Mutating a nanobody against a Streptomyces STAS protein

The target is the sulfate transporter/antisigma-factor antagonist STAS from Streptomyces.

Target sequence: MLTVHRTRHHNGGAELTAYREAYTGGEWQLYVAGEFDEATTGPLADVLDDACRQRAWRIVIDCSAVTFADVAFLRALLTPHAHDIQVVLASPSTAVRRLLQATGTVNRFPVTRRAWSTPTR

Starting nanobody (numbered sequentially, without an antibody scheme): QVQLQESGGGLVQPGGSLRLSCAASGFTFTIVNMYWVRQAPGEGREWVSVININTGKTYYADSVKGRFTIARDNVKNTLYLLMDSLKSDDTAVYYCAAETLDTEINELDLHWGQGTQVTVSS

Structure prediction before any mutation:
């Protein structure tokens, strides 16, 4: 597996690690943790914009460690949809699930229990 | 209930060609992607190719680009992997996989075939 790593850490409530899965021809994998609001979501939005510019065929976001998310987080997640890029949520936390339910957007984001960076056994 | 059965593997010399087939049955029919994945001896699984069922777009791992072709026959409900210019590094068990969407809970699930052995040896 070849992985292009981009690691970013933010103190103040939000963390992001991004990498591309080798061998799927443009699937991007992101891990996000912490609290996402207007003040903290910018780096995530930037990475998602970069994935769109590079024509990712799919983006998978591990949201298992997101402890708070508001509409700023949701707006960032919806940006790839305008470019026909599917966003899949891996193991979304309770905070993320509540946001999607409250905003009526559950059906916009397929869920999986595992990241697709490697089909491991 | 979805069942995937691979066939077409075998022994082939370097530079040779092979066509793998994957017959799908058991009919769920929100299949969203189909994949070829391989596992070399002593290694983890490696994604080889994917086809999006709705758009027909295809993607390949860099290690196989230009040599392998993924194709689907919608009439026969069969996925193919056409392998050309085979190298010893291509020796592996090749698995077909299908990704389904459960529309009631909006959840993706992955279904695997049993695999077919491809051996590239002088």
């Amino acid at each position: 597996m070849l992985t292009v790593h981009r690691t970013r850490h933010h103190n103040g409530g939000a963390e992001l690690t991004a990498y591309r899965e080798a061998y799927t021809g443009g699937e991007w994998q992101l891990y996000v943790a912490g609290e996402f609001d207007e003040a903290t979501t910018g780096p995530l939005a930037d990475v998602l914009d970069d994935a769109c510019r590079q024509r990712a065929w799919r983006i998978v976001i591990d949201c298992s460690a997101v402890t708070f998310a508001d509409v700023a987080f949701l707006r960032a997640l919806l940006t790839p949809h305008a470019h026909d890029i599917q966003v899949v949520l891996a193991s979304p936390s309770t905070a993320v699930r509540r946001l999607l339910q409250a905003t009526g957007t559950v059906n916009r984001f397929p869920v999986t229990r595992r990241a697709w960076s490697t089909p491991t056994r | 209930q979805v069942q995937l059965q691979e066939s077409g593997g075998g022994l082939v010399q370097p530079g040779g060609s092979l066509r793998l087939s994957c017959a799908a049955s058991g009919f769920t029919f929100t299949i969203v992607n189909m994949y070829w994945v391989r596992q070399a001896p002593g290694e983890g699984r490696e994604w080889v190719s994917v086809i999006n069922i709705n758009t027909g777009k295809t993607y390949y791992a860099d290690s196989v680009k230009g040599r392998f072709t993924i194709a689907r026959d919608n009439v026969k409900n069969t996925l193919y992997l056409l392998m050309d210019s085979l190298k010893s590094d291509d020796t592996a068990v090749y698995y077909c996989a299908a990704e389904t969407l459960d529309t009631e809970i909006n959840e993706l699930d992955l279904h695997w075939g049993q695999g077919t052995q491809v051996t590239v040896s002088s």

All structures and binding effects here are computed, not measured.

1. Problem: Do Y59F, E99M and N106M sacrifice binding strength? Solution: Yes, predicted strength falls far below that of the parent, the best design so far. In the starting binder, Tyr59 rests against target Trp57, Glu99 forms a salt bridge with target Arg58, and Asn106 hydrogen-bonds to the target backbone at Val106, Phe109 and Val111. The mutant cannot be placed reliably, and no single mutation can be blamed.

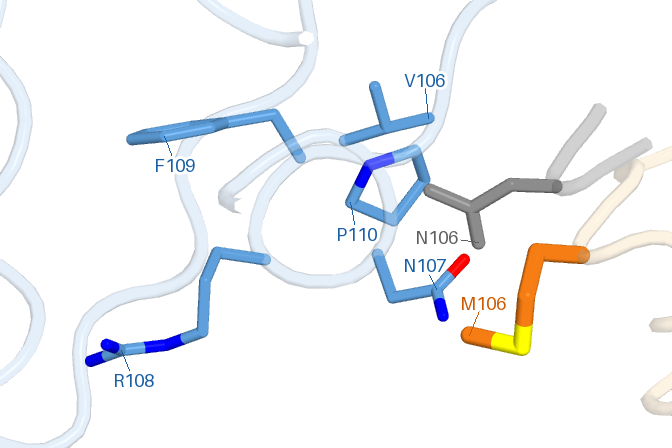
N106M overlaid on the parent's pose near target Val106 and Phe109, with the old side chain gray, the new orange and the target blue. These views use one predicted model apiece and draw its polar contacts as dashes; some don't hold up in repeat predictions, and the text doesn't count them.

2. Problem: How do N33T, E99L and N106R change affinity for the target? Solution: They are predicted to lower it sharply. Binder Asn33 normally touches target Trp57, and the polar side chains at binder positions 99 and 106 are again replaced. No dependable pose emerges to separate these effects.

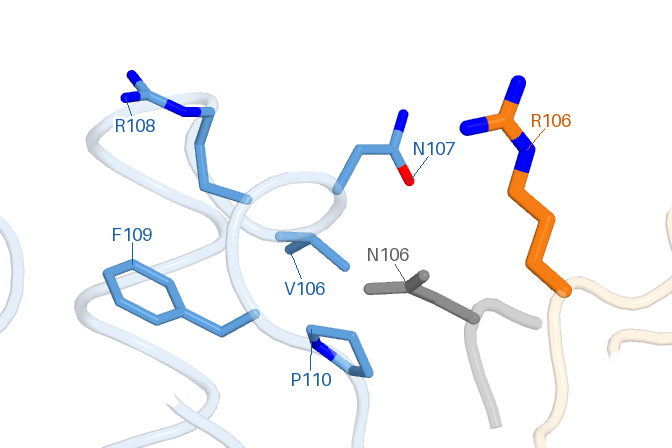
N106R overlaid on the parent's pose beside target residues Val106 through Pro110.

3. Problem: Any binding penalty from L101I? Solution: None is predicted, and no bonus either, so the parent stays. Binder Leu101 only grazes target Pro110, while isoleucine settles against it in a shifted pose. This extra nonpolar contact apparently adds little.

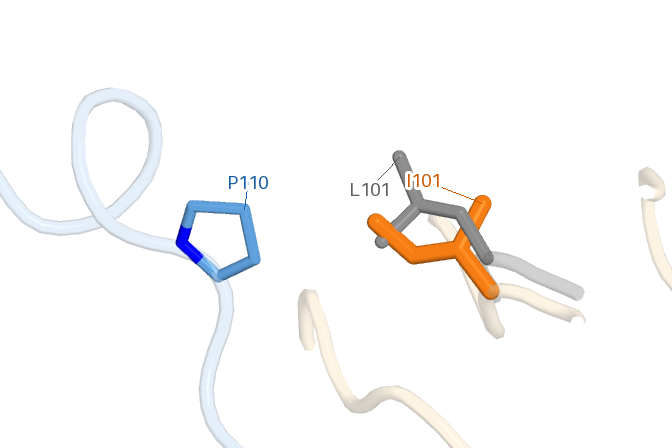
L101I beside target Pro110.

4. Problem: Do Y59V and N106L sacrifice binding strength? Solution: Yes, modelled strength drops steeply. The complex becomes uncertain, but leucine cannot reproduce the side-chain hydrogen bonds of binder Asn106, and valine removes an aromatic ring from beside target Trp57. Either could matter.

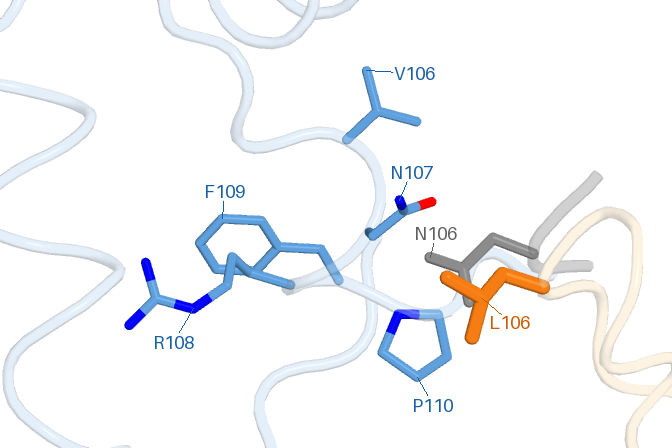
N106L near target Val106, Asn107 and Phe109.

5. Problem: How does Y59V alone change affinity? Solution: Predicted affinity is about the same, and the mutation is not kept. Valine still meets target Trp57 and also reaches target Gly25, while binder Lys57 replaces binder Asn33 against that tryptophan. This tolerance points to N106L as the trouble in design 4.

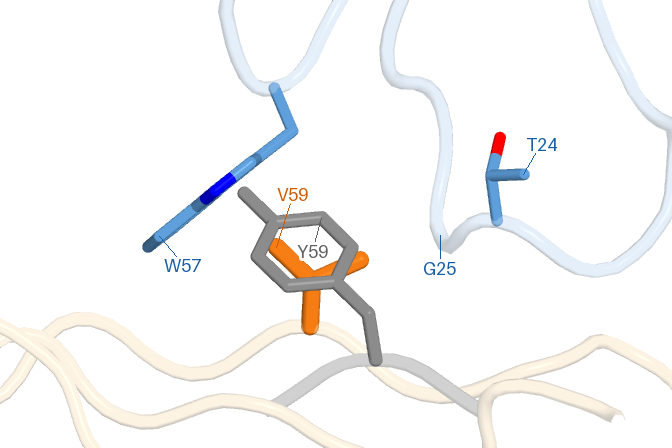
Y59V with target Thr24, Gly25 and Trp57.

6. Problem: Any binding penalty from T30S and I105F? Solution: Neither penalty nor bonus is expected, so the parent stands. Neither original binder residue holds a steady contact. Afterward, the serine still has none, and the phenylalanine merely brushes target Val111.

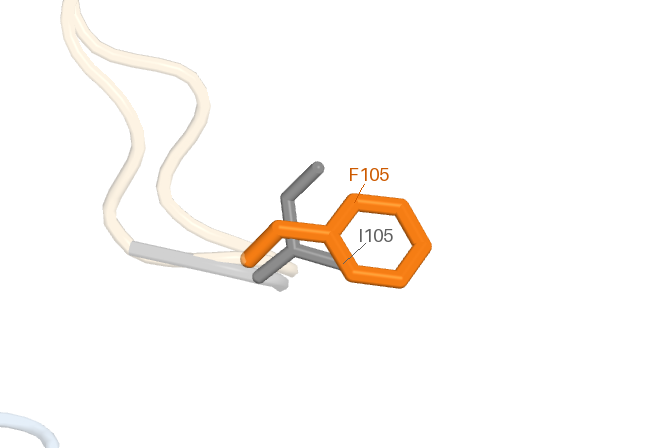
I105F, with no target residue near enough to draw.

7. Problem: Does E107N sacrifice binding strength? Solution: Yes, computed strength declines. Binder Glu107 forms a salt bridge with target Arg113, which neutral asparagine cannot make. That loss may explain the decline in this parent, though there is no trustworthy mutant pose to check.

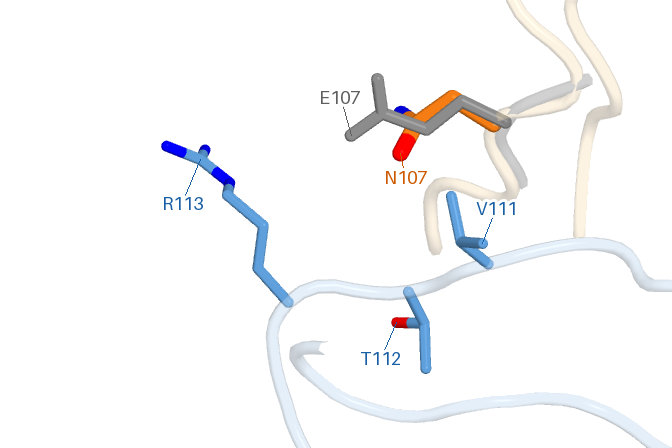
E107N near target Val111, Thr112 and Arg113.

8. Problem: How do N33V, Y35Q and V50L change affinity? Solution: They lower it in the prediction. Binder positions 33 and 50 still lie against target Trp57, but position 35 trades a hydrogen bond to target Arg58 for a faint touch on target Tyr23. The pose shifts, and binder Trp47 and Leu110 lose contact with target Trp116. Any of these losses could contribute.

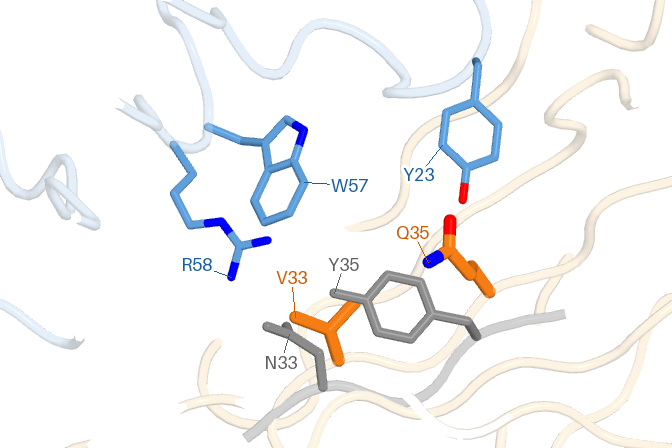
Y35Q and N33V with target Tyr23, Trp57 and Arg58.

9. Problem: Any binding penalty from N33Y and N106V? Solution: Yes, a large predicted penalty. Tyrosine adds bulk beside target Trp57, and valine lacks the amide with which binder Asn106 grips the target backbone. With no reliable pose, both remain suspects.

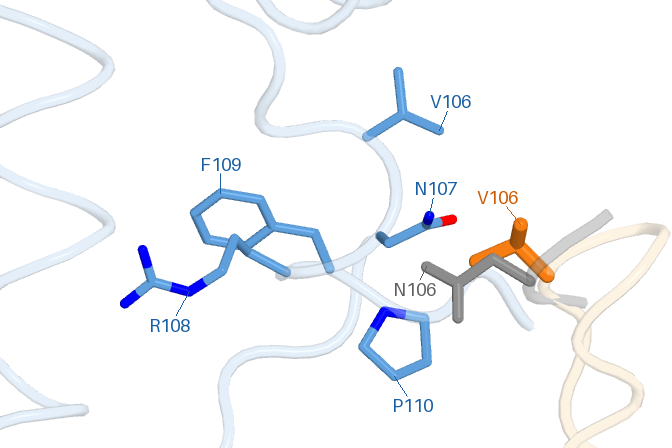
N106V beside target Val106, Phe109 and Pro110.

10. Problem: Do Y59W, L101G and L108Q sacrifice binding strength? Solution: Yes, predicted binding is far weaker. Binder Leu108 sits against target Val88 and Pro110, a nonpolar patch likely to suit glutamine poorly. Glycine may also loosen the binder's CDR3 loop, and tryptophan may crowd target Trp57, but the mutant's placement is too uncertain to tell.

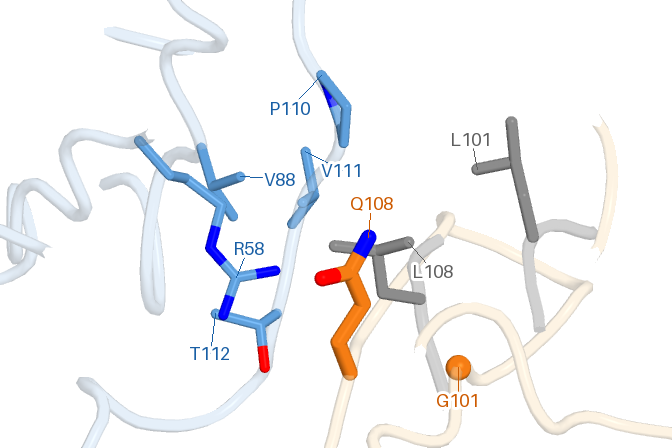
L108Q and L101G near target Arg58, Val88 and Pro110.

11. Problem: How do Y59V and L108Y change affinity? Solution: They are expected to lower it greatly. No convincing complex results. Since Y59V alone is tolerated, L108Y is the likely cause: tyrosine may not fit where leucine meets target Val88 and Pro110.

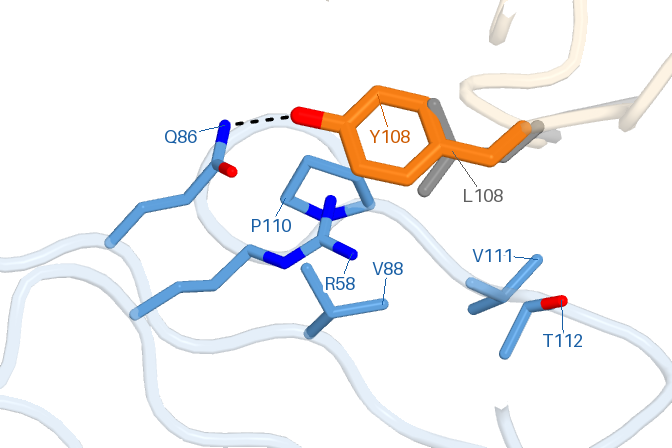
L108Y with target Gln86, Val88 and Pro110.

12. Problem: Any binding penalty from E99A, L101F and L108F? Solution: Yes, the computed penalty is heavy. Alanine cannot pair with target Arg58, and two rigid rings replace binder leucines near target Pro110. Lost charge and poor fit are both plausible, with no settled pose to distinguish them.

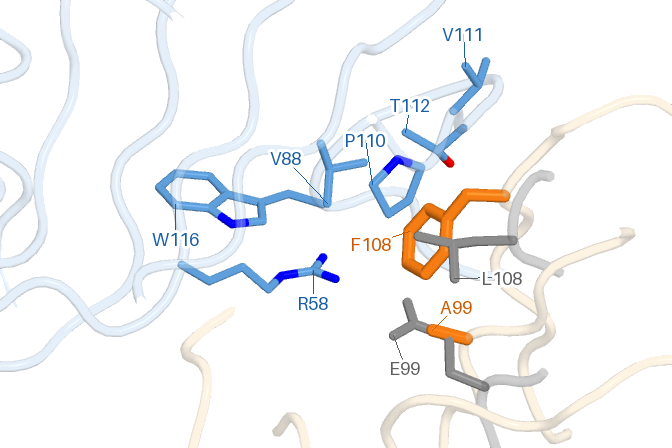
L108F and E99A near target Arg58, Val88 and Pro110.

13. Problem: Does N106I sacrifice binding strength? Solution: Yes, severely, according to the prediction. This mutation alone leaves the binder without a credible pose. The target backbone at Val106 and Phe109 appears to need a hydrogen-bonding partner, which isoleucine's side chain cannot be.

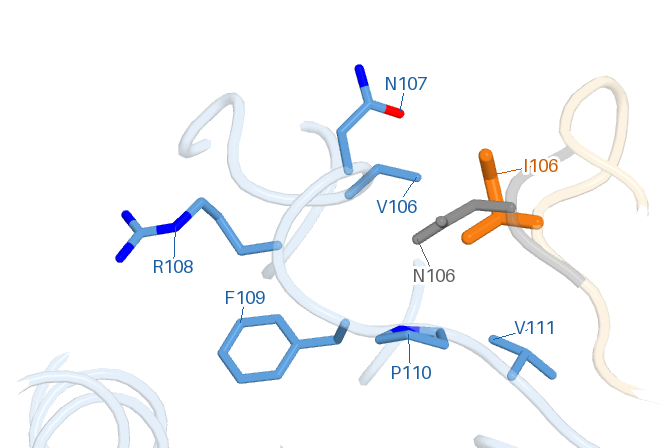
N106I beside target Val106, Phe109 and Val111.

14. Problem: How does N106S change affinity? Solution: It lowers predicted affinity, though less than isoleucine does. Serine keeps the backbone-to-backbone bond with target Val111 but loses the bonds to target Val106 and Phe109. Polarity alone seems insufficient without asparagine's reach and geometry.

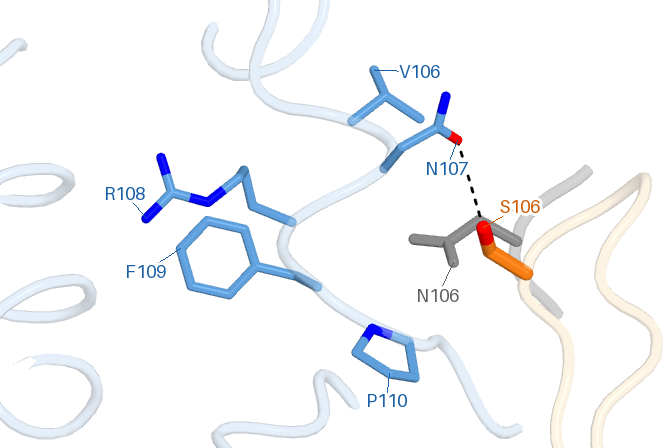
N106S near target Val106 and Phe109.

15. Problem: Any binding penalty from Y35R? Solution: None; it is a predicted bonus, and this design becomes the parent. Binder Tyr35's hydrogen bond to target Arg58 gives way to arginine lying against target Trp57. As the pose shifts, binder Trp47 leaves target Trp116 and meets target Gly25. Arginine pairs well with aromatic rings, which may outweigh repulsion from nearby target Arg58 and Arg114.

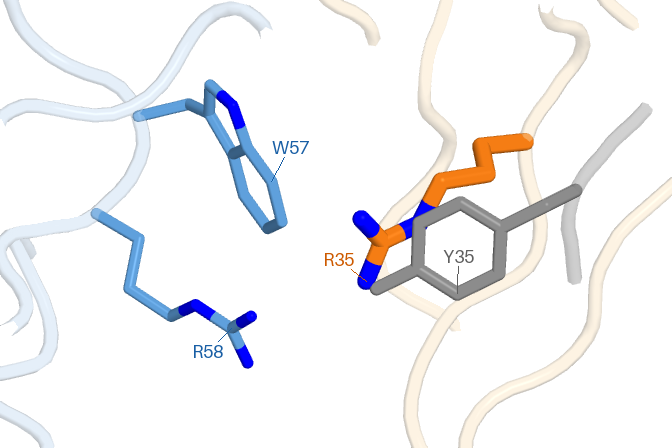
Y35R with target Trp57 and Arg58.

16. Problem: Do N52R and L101Q sacrifice binding strength? Solution: No, modelled strength improves, and both join the parent. Binder Asn52 has no lasting contact, whereas the longer arginine lies against target Trp57 and engages target Asp84 through a salt bridge and a hydrogen bond to its backbone. Binder position 101 still only skims target Pro110. The contacts suggest a role for N52R, but neither mutation is tested alone.

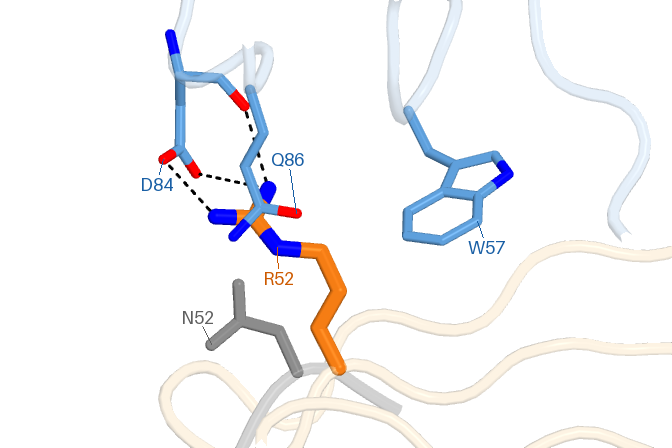
N52R with target Trp57, Asp84 and Gln86.

17. Problem: How do R35F and V50S change affinity? Solution: Predicted affinity falls sharply, so the parent stays. By now, binder Arg35 forms a salt bridge with target Glu27 and hydrogen-bonds to the backbone of target Thr24. Phenylalanine does neither. Both new residues touch target Trp57, but the pose moves, separating binder Val37 from target Thr24 and binder Trp47 from target Ala22. New contacts elsewhere apparently fail to compensate.

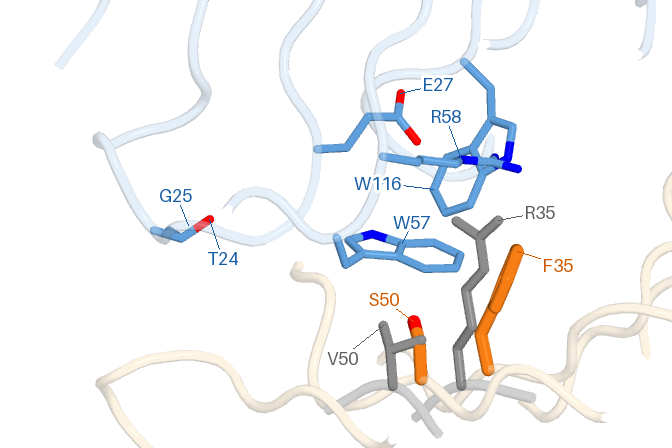
R35F and V50S near target Thr24, Glu27 and Trp57.

18. Problem: Any binding penalty from N54D, T55N and E107V? Solution: None; the computed result is a bonus, and all three are kept. Binder Asp54 gains a light touch on target Gln86, and binder Asn55 hydrogen-bonds to target Asp84, which threonine only grazes. Binder Val107 loses the salt bridge to target Arg113 but stays against it, while binder Asn106 gains a bond to the backbone of target Asn107. Despite design 7, that bridge seems dispensable in this combination, although individual contributions are unresolved.

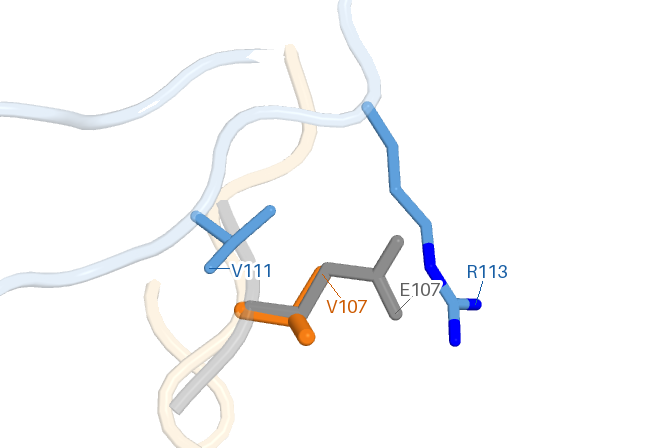
E107V beside target Val111 and Arg113.

The best design carries Y35R, N52R, N54D, T55N, L101Q and E107V. It is predicted to bind far better than the start, with a confidently modelled interface.

Final sequence: QVQLQESGGGLVQPGGSLRLSCAASGFTFTIVNMRWVRQAPGEGREWVSVIRIDNGKTYYADSVKGRFTIARDNVKNTLYLLMDSLKSDDTAVYYCAAETQDTEINVLDLHWGQGTQVTVSS

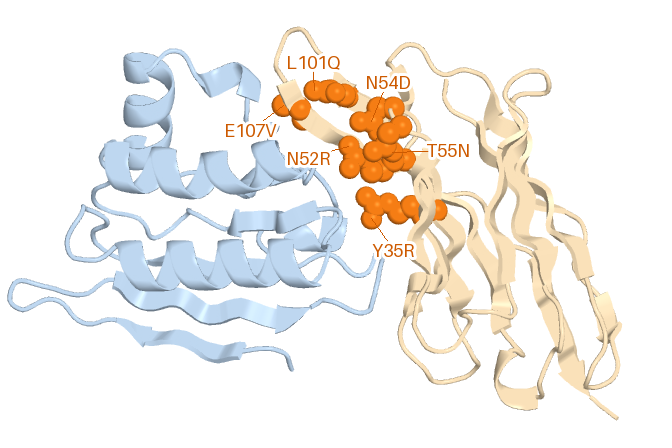
The final complex, with the target pale blue, the binder pale orange and the mutated side chains as orange spheres.

The predictions favor a binder whose CDR3 pairs backbone to backbone with the target at Val111 and Arg113. That loop does best with Asn106 for hydrogen bonds to the target backbone and Leu108 for the nonpolar patch at target Val88 and Pro110. Binder Glu99 retains its salt bridge with target Arg58, though its value is never isolated.

They also favor surrounding target Trp57 with binder positions 33, 35, 50, 52 and 59. Arginines at 35 and 52 combine that packing with salt bridges to target Glu27 and Asp84, respectively. Binder Asn55 and Lys57 add polar contacts to the same aspartate, while framework Trp47 of the binder lies along the target's Ala22 to Gly26 loop.

On the binder, the predictions argue against hydrophobic or shorter residues at 106, aromatic or polar residues at 108, and replacing Arg35 and Val50 together with phenylalanine and serine. Positions 30, 59, 101 and 105 appear to leave some room for variation.